# A nanobody against a bacterial nucleotidyltransferase domain

The starting design is a nanobody modelled against one helix, and the neighbouring strand, of a bacterial nucleotidyltransferase domain-containing protein. All structures and binding changes here come from computation, and none has been checked by experiment.

Target: MGEPAAMNIIYWGDPERKNQLFSELARITAILQNNPAVKKVLLFGSLVGGQVGMKSDLDLLIIQDTDKPFLLRSVELMESLSPEIAVDLLVYTPEEFRDMQKKPNSFLREILKNGRVVYEKRSG

Starting nanobody: QVQLVESGGGLVQPGGSLRLSCVDSRSSVGLYVLNWYRQAPGKERELVAALITPLFTLYADSVKGRFTISRDNAKNTVYLQMRDLKPEDTAVYYCNLLDPRNPRSSPWGQGTQVTVSS

Predicted starting complex, target first:
């Protein structure tokens, strides 16, 4: 079992919003890890940077087996997750993620550089 | 609601190590966000470490590389392994198990004192 990546972040924001973000991330991750199609989940955005304010979002990149068009992936997943706070989801297939790592645009380059893995399915 | 018992504190020399434990005697720690906080005299309680998912852990900058949060689900126990302790780490340490379904309901325990002194 690999050692989890650690990141030092000083929390200086709203304590209640922090608890909402932490709780929602934990809840969503627990749901996603029970879905056999989900292979990896990365967190990016403000929570990775340690900035938590009244309007902070959860920003997730999800690696998932799917035949659906890109835009339908996030809509259906949002319905099943029913988040209590603002959540942004980007859903890619494993093949798309591998291709993205080879030639990322600037937005994806930021996610790949600074994002944090919050779930990864073990190979059986 | 949830009863948390912290233990493992004590008096230690600078550079020493301690492992704090937090036991929830009546419930599983599986789905909860696992936090360690500390409060030094005259200061506000501050977050030291959080284990939010099995792979995602946050630490205060002041303890980076020296502290490790972990859990043992078989024992319903959360740990804070502290190494290279410094006088600034002197505080009462508290664990907190944040319920994802009801984040406002988690009470504080009595804590465990860590004193780092020559």
């Amino acid at each position: 079992m690999g050692e989890p990546a650690a990141m030092n972040i000083i929390y200086w924001g709203d304590p209640e919003r922090k608890n909402q973000l932490f709780s929602e991330l934990a809840r969503i991750t627990a749901i996603l890890q029970n879905n056999p199609a989900v292979k990896k989940v990365l967190l990016f955005g403000s929570l990775v940077g340690g900035q938590v304010g009244m309007k902070s979002d959860l920003d997730l990149l999800i690696i998932q087996d799917t035949d659906k068009p890109f835009l339908l992936r996030s809509v259906e997943l949002m319905e099943s997750l029913s988040p209590e706070i603002a959540v942004d989801l980007l859903v890619y297939t494993p093949e798309e993620f591998r291709d993205m790592q080879k030639k990322p645009n600037s937005f994806l380059r930021e996610i790949l550089k600074n994002g944090r893995v919050v779930y990864e399915k073990r190979s059986g | 609601q949830v009863q948390l018992v912290e233990s493992g504190g004590g008096l230690v020399q600078p550079g020493g190590s301690l492992r704090l434990s937090c036991v929830d005697s009546r419930s599983s720690v599986g789905l909860y966000v696992l936090n360690w906080y500390r409060q030094a005299p005259g200061k506000e309680r501050e977050l030291v470490a959080a284990l939010i998912t099995p792979l995602f852990t946050l630490y205060a900058d002041s303890v980076k590389g020296r502290f490790t949060i972990s859990r043992d689900n078989a024992k319903n126990t959360v740990y804070l392994q502290m190494r290279d302790l410094k006088p600034e780490d002197t505080a009462v340490y508290y664990c907190n198990l944040l319920d994802p379904r009801n984040p406002r309901s988690s009470p504080w325990g009595q804590g465990t004192q860590v004193t780092v002194s020559s």

Numbering runs sequentially along each chain, not by an antibody scheme. Binder V33, L47, A50, I52 and L58 surround target F22 on the helix. CDR2 reaches the strand around target V118, while CDR3 lies along the helix near target N19 to R27. Each variant mutates the best design so far and is compared with it.

## F56L

In CDR2, F56 packs against target L25, L43, R116 and V118. Is F56L expected to keep, gain or lose binding?

It is likely to lose binding. Leucine retains only target V118 and picks up M7, apparently too small to span the patch between helix and strand.

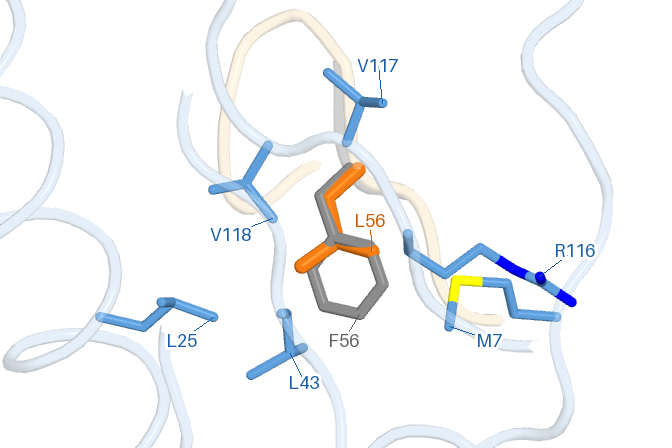
F56L near target L25, L43 and V118, with the old side chain gray, the new one orange and target residues blue. The close-ups each come from a single predicted structure, whose polar contacts are dashed; only those that persist from model to model count as bonds in the text.

## N102D

N102, in CDR3, has no stable contact with the target. Should N102D enhance or reduce affinity?

It is predicted to enhance it, and is carried forward. Aspartate makes no stable contact either, so contacts do not explain the gain.

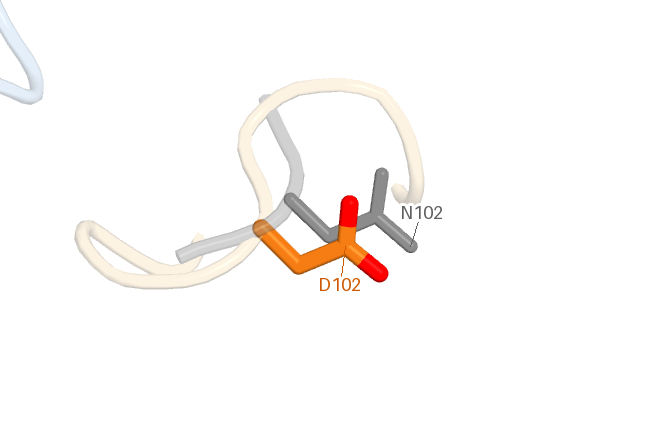
N102D, with no target residue close enough to draw.

## I52A

I52, in CDR2, rests on target F22 and L25. What would you expect from I52A?

Expect much weaker binding, with no reliable pose. Trimming to a methyl group probably leaves a hollow over these hydrophobic residues.

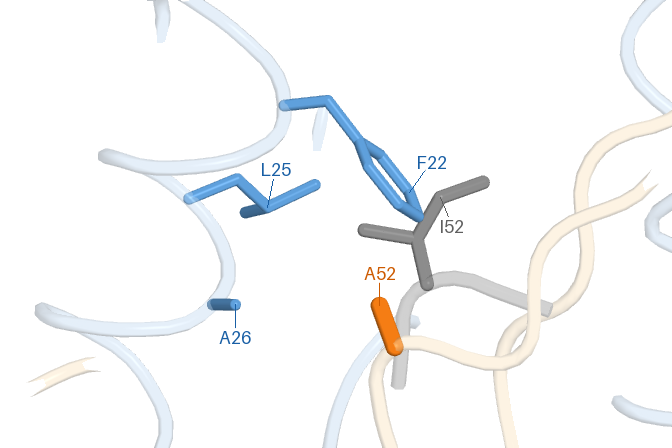
I52A beside target F22, L25 and A26.

## L58E

L58, in CDR2, touches target F22 and G50. How would L58E affect complex formation?

Complex formation is predicted to be disfavoured. Glutamate contacts target W12 and F22 and forms a salt bridge with R116, but the pose shifts. Binder V33 and L47 leave target F22, and binder Y37 loses its hydrogen bond to target K18. The ion pair seems poor compensation.

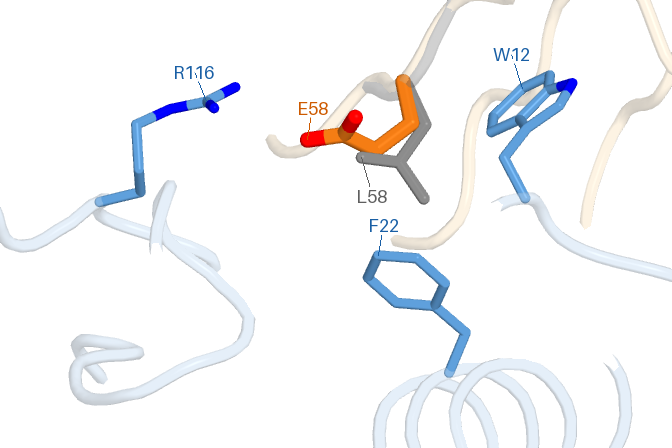
L58E near target W12, F22 and R116, with the old binder laid onto the new pose.

## L98Y

L98, in CDR3, sits against target N19. Is L98Y likely to gain or lose binding?

A large loss is predicted, and no convincing pose emerges. The rigid ring may be too bulky this close to the helix.

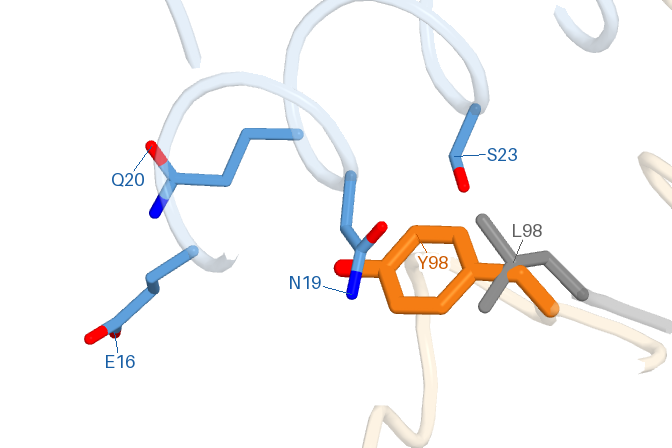
L98Y near target N19, Q20 and S23, laid onto the earlier design's pose.

## R101G

R101, in CDR3, holds no lasting target contact. Would R101G raise or lower affinity?

It is expected to raise it greatly, and joins N102D in the best design so far. Glycine forms a backbone-to-backbone hydrogen bond with target S23. Binder L98 now reaches S23 too, and binder P103 packs on target N19 and hydrogen-bonds to it through the backbone. Removing the side chain plausibly lets the loop settle onto the helix.

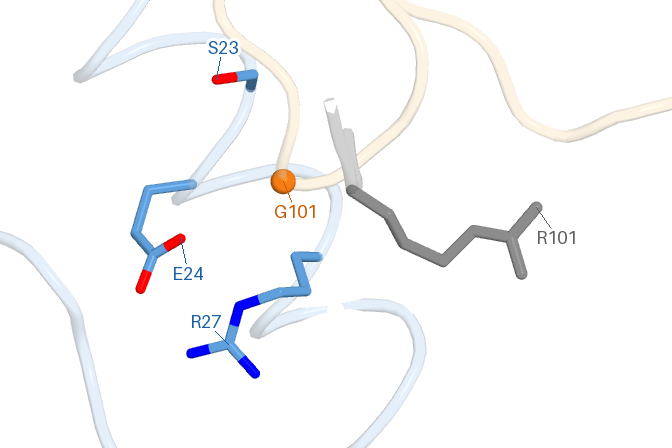
R101G beside target S23, E24 and R27.

## G101T

G101 now bonds to the backbone of target S23. What should happen with G101T?

Expect far weaker binding. That bond disappears, along with the one from binder P103 to target N19. Like arginine, threonine may be unable to follow the close approach glycine allows.

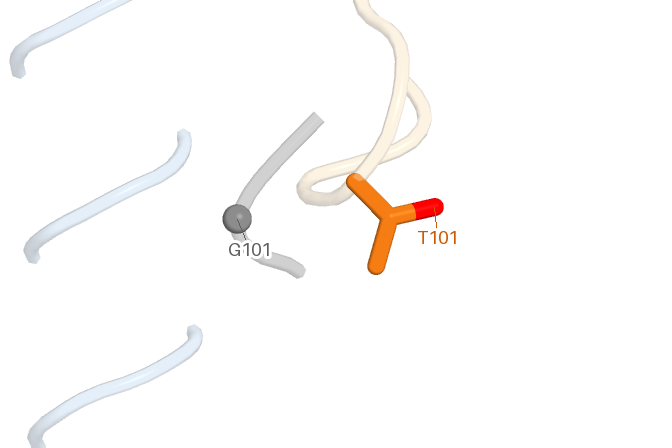
G101T, with the old binder laid onto the new pose and no target residue close enough to draw.

## G101P

G101P replaces the same glycine, bonded to target S23, with proline. Would the complex form more or less readily?

Far less readily, by prediction. Proline holds no target contact, and the pose moves, separating binder L47 from target W12 and F22. With a constrained backbone and no amide hydrogen, proline is probably a poor stand-in for glycine.

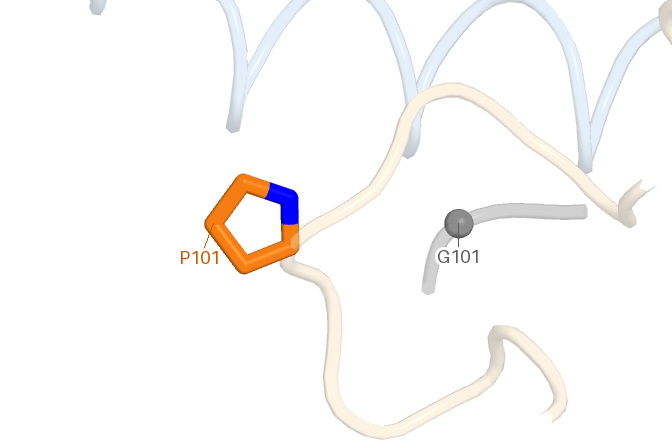
G101P, with the old binder laid onto the new pose and no target residue close enough to draw.

## P100I

P100, in CDR3, lies against target A26 and R27. Does P100I keep, gain or lose binding?

It is likely to lose a great deal. Isoleucine touches the same residues, so contacts do not account for this. Proline may help hold the loop's shape.

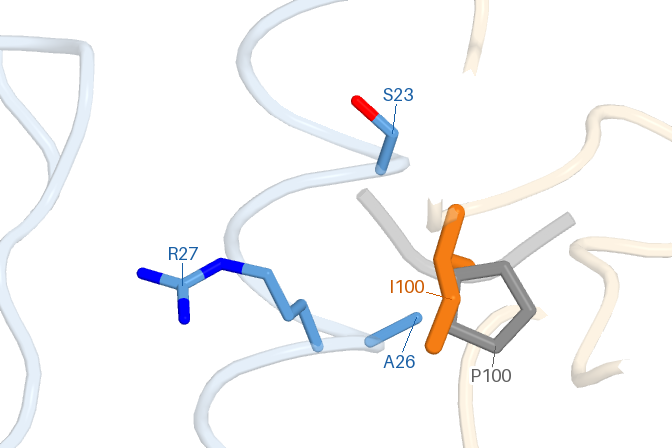
P100I beside target S23, A26 and R27.

## F56V

F56 still spans target L25, L43, R116 and V118. Is F56V affinity-enhancing or affinity-reducing?

It is expected to be strongly reducing. Valine reaches only target V118. As with leucine, being hydrophobic seems insufficient without the ring's reach.

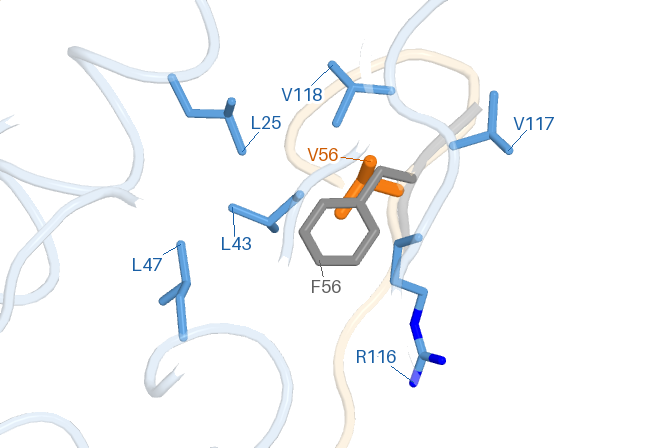
F56V near target L25, L43, R116 and V118.

## P103Y

P103, in CDR3, packs on target N19 and Q20, with a backbone hydrogen bond to N19. What would you expect from P103Y?

Expect weaker binding. Tyrosine keeps these contacts and adds target E16, so the cost may lie in giving up proline's rigidity.

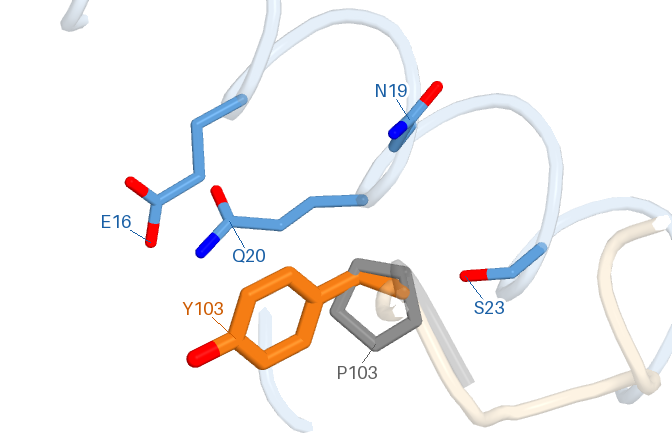
P103Y beside target E16, N19 and Q20.

## F56E

F56E puts a carboxylate where the ring meets target L25, L43, R116 and V118. What does that do to complex formation?

It is predicted to be strongly disfavoured, leaving no dependable pose. Despite target R116 nearby, the patch is mostly nonpolar, and burying a charge there is probably costly.

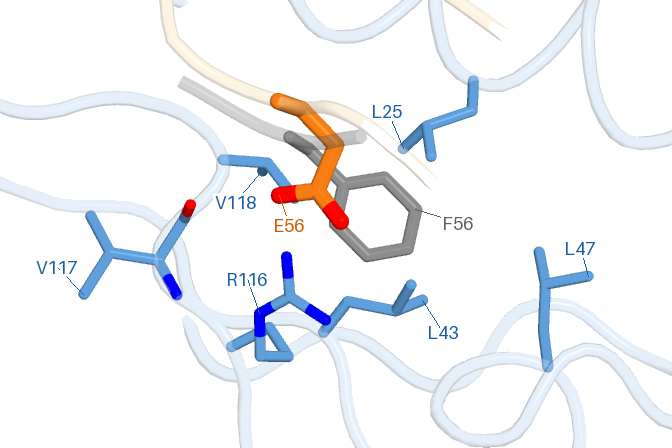
F56E near target L25, L43, R116 and V118, laid onto the earlier design's pose.

## D99S

D99, in CDR3, only grazes target S23. Will D99S keep, gain or lose binding?

It is likely to keep it, and is not adopted. Serine makes the same marginal contact, suggesting the charge contributes little.

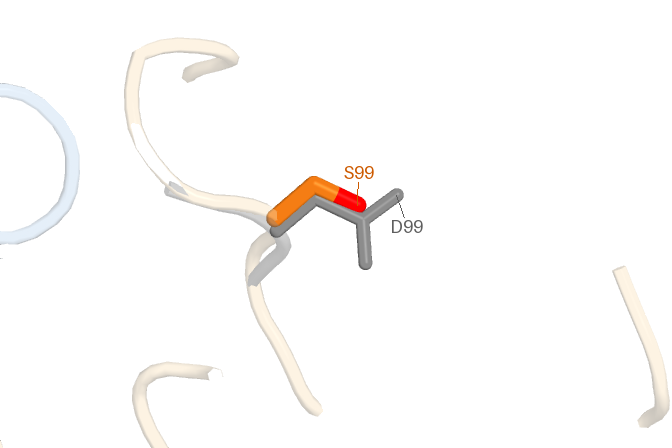
D99S, with no target residue close enough to draw.

## V33L

V33, in CDR1, presses on target F22. Should V33L enhance or reduce affinity?

A sharp reduction is expected, and the model finds no trustworthy pose. Leucine's longer, differently branched side chain may not fit the space valine fills.

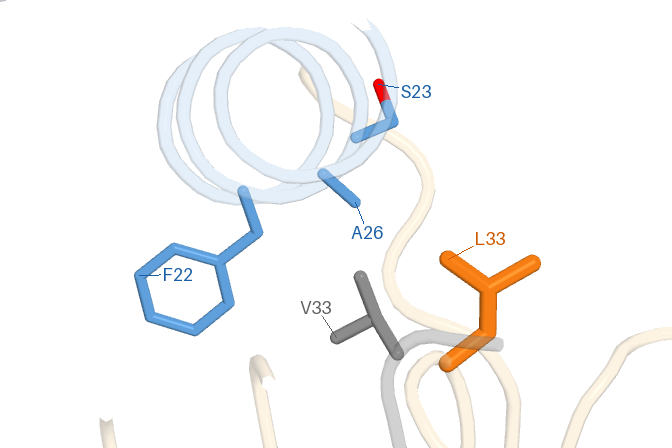
V33L near target F22, S23 and A26, laid onto the earlier design's pose.

## N35I

N35, in CDR1, just brushes target F22. What would you expect from N35I?

Expect roughly unchanged binding, so asparagine stays. Isoleucine packs on target F22, but binder A50 loses that contact and binder L47 leaves target W12. The gains and losses may cancel.

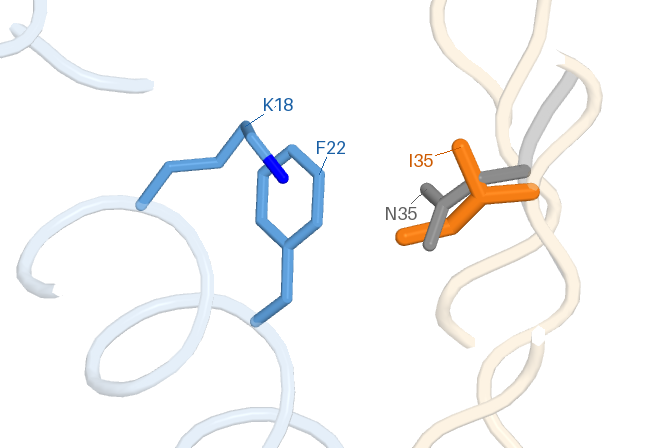
N35I beside target K18 and F22.

## V33T

V33T swaps one methyl of the valine lying on target F22 for a hydroxyl. How would the complex fare?

Its formation is predicted to be heavily disfavoured, with no credible pose. Threonine is nearly valine's shape, so polarity is the likely problem. Together with V33L, this suggests both fit and hydrophobicity matter.

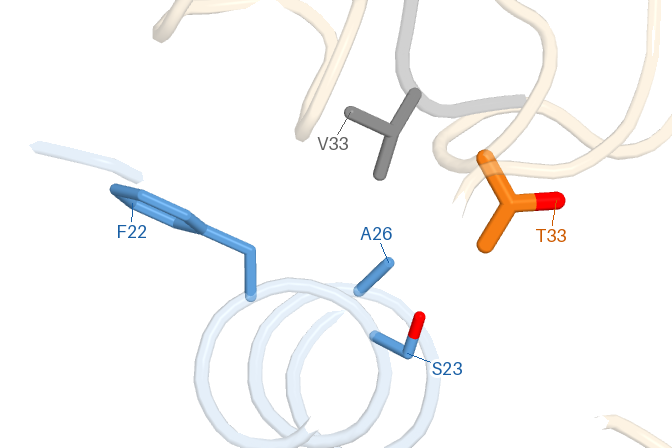
V33T beside target F22, S23 and A26.

## The final design

The best design overall carries R101G and N102D. It is predicted to bind far better than the start, with moderate confidence in the modelled interface.

Final nanobody: QVQLVESGGGLVQPGGSLRLSCVDSRSSVGLYVLNWYRQAPGKERELVAALITPLFTLYADSVKGRFTISRDNAKNTVYLQMRDLKPEDTAVYYCNLLDPGDPRSSPWGQGTQVTVSS

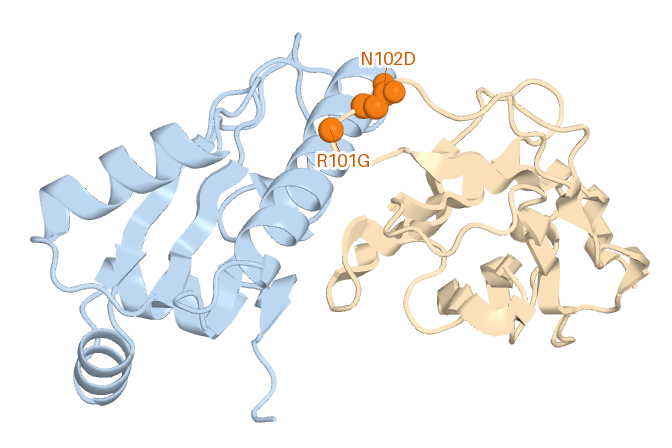
The final complex, with the target pale blue, the binder pale orange and the changed side chains as orange spheres.

## What this target wants

The predictions favour a snug nonpolar cradle for target F22, with valine at binder position 33, isoleucine at 52 and leucine at 58. The adjacent patch of target L25, L43, R116 and V118 prefers a large aromatic side chain, binder F56.

Along the helix, they favour a CDR3 whose backbone can hydrogen-bond to target N19 and S23, with leucine at binder position 98, glycine at 101 and prolines at 100 and 103. Aspartate at 102 helps for reasons the contacts do not reveal, while 35 and 99 tolerate the substitutions tried.

The predictions argue against shrinking binder residues 52 or 56, enlarging 33 or 98, putting polar or charged groups at 33, 56 or 58, and adding a side chain at 101.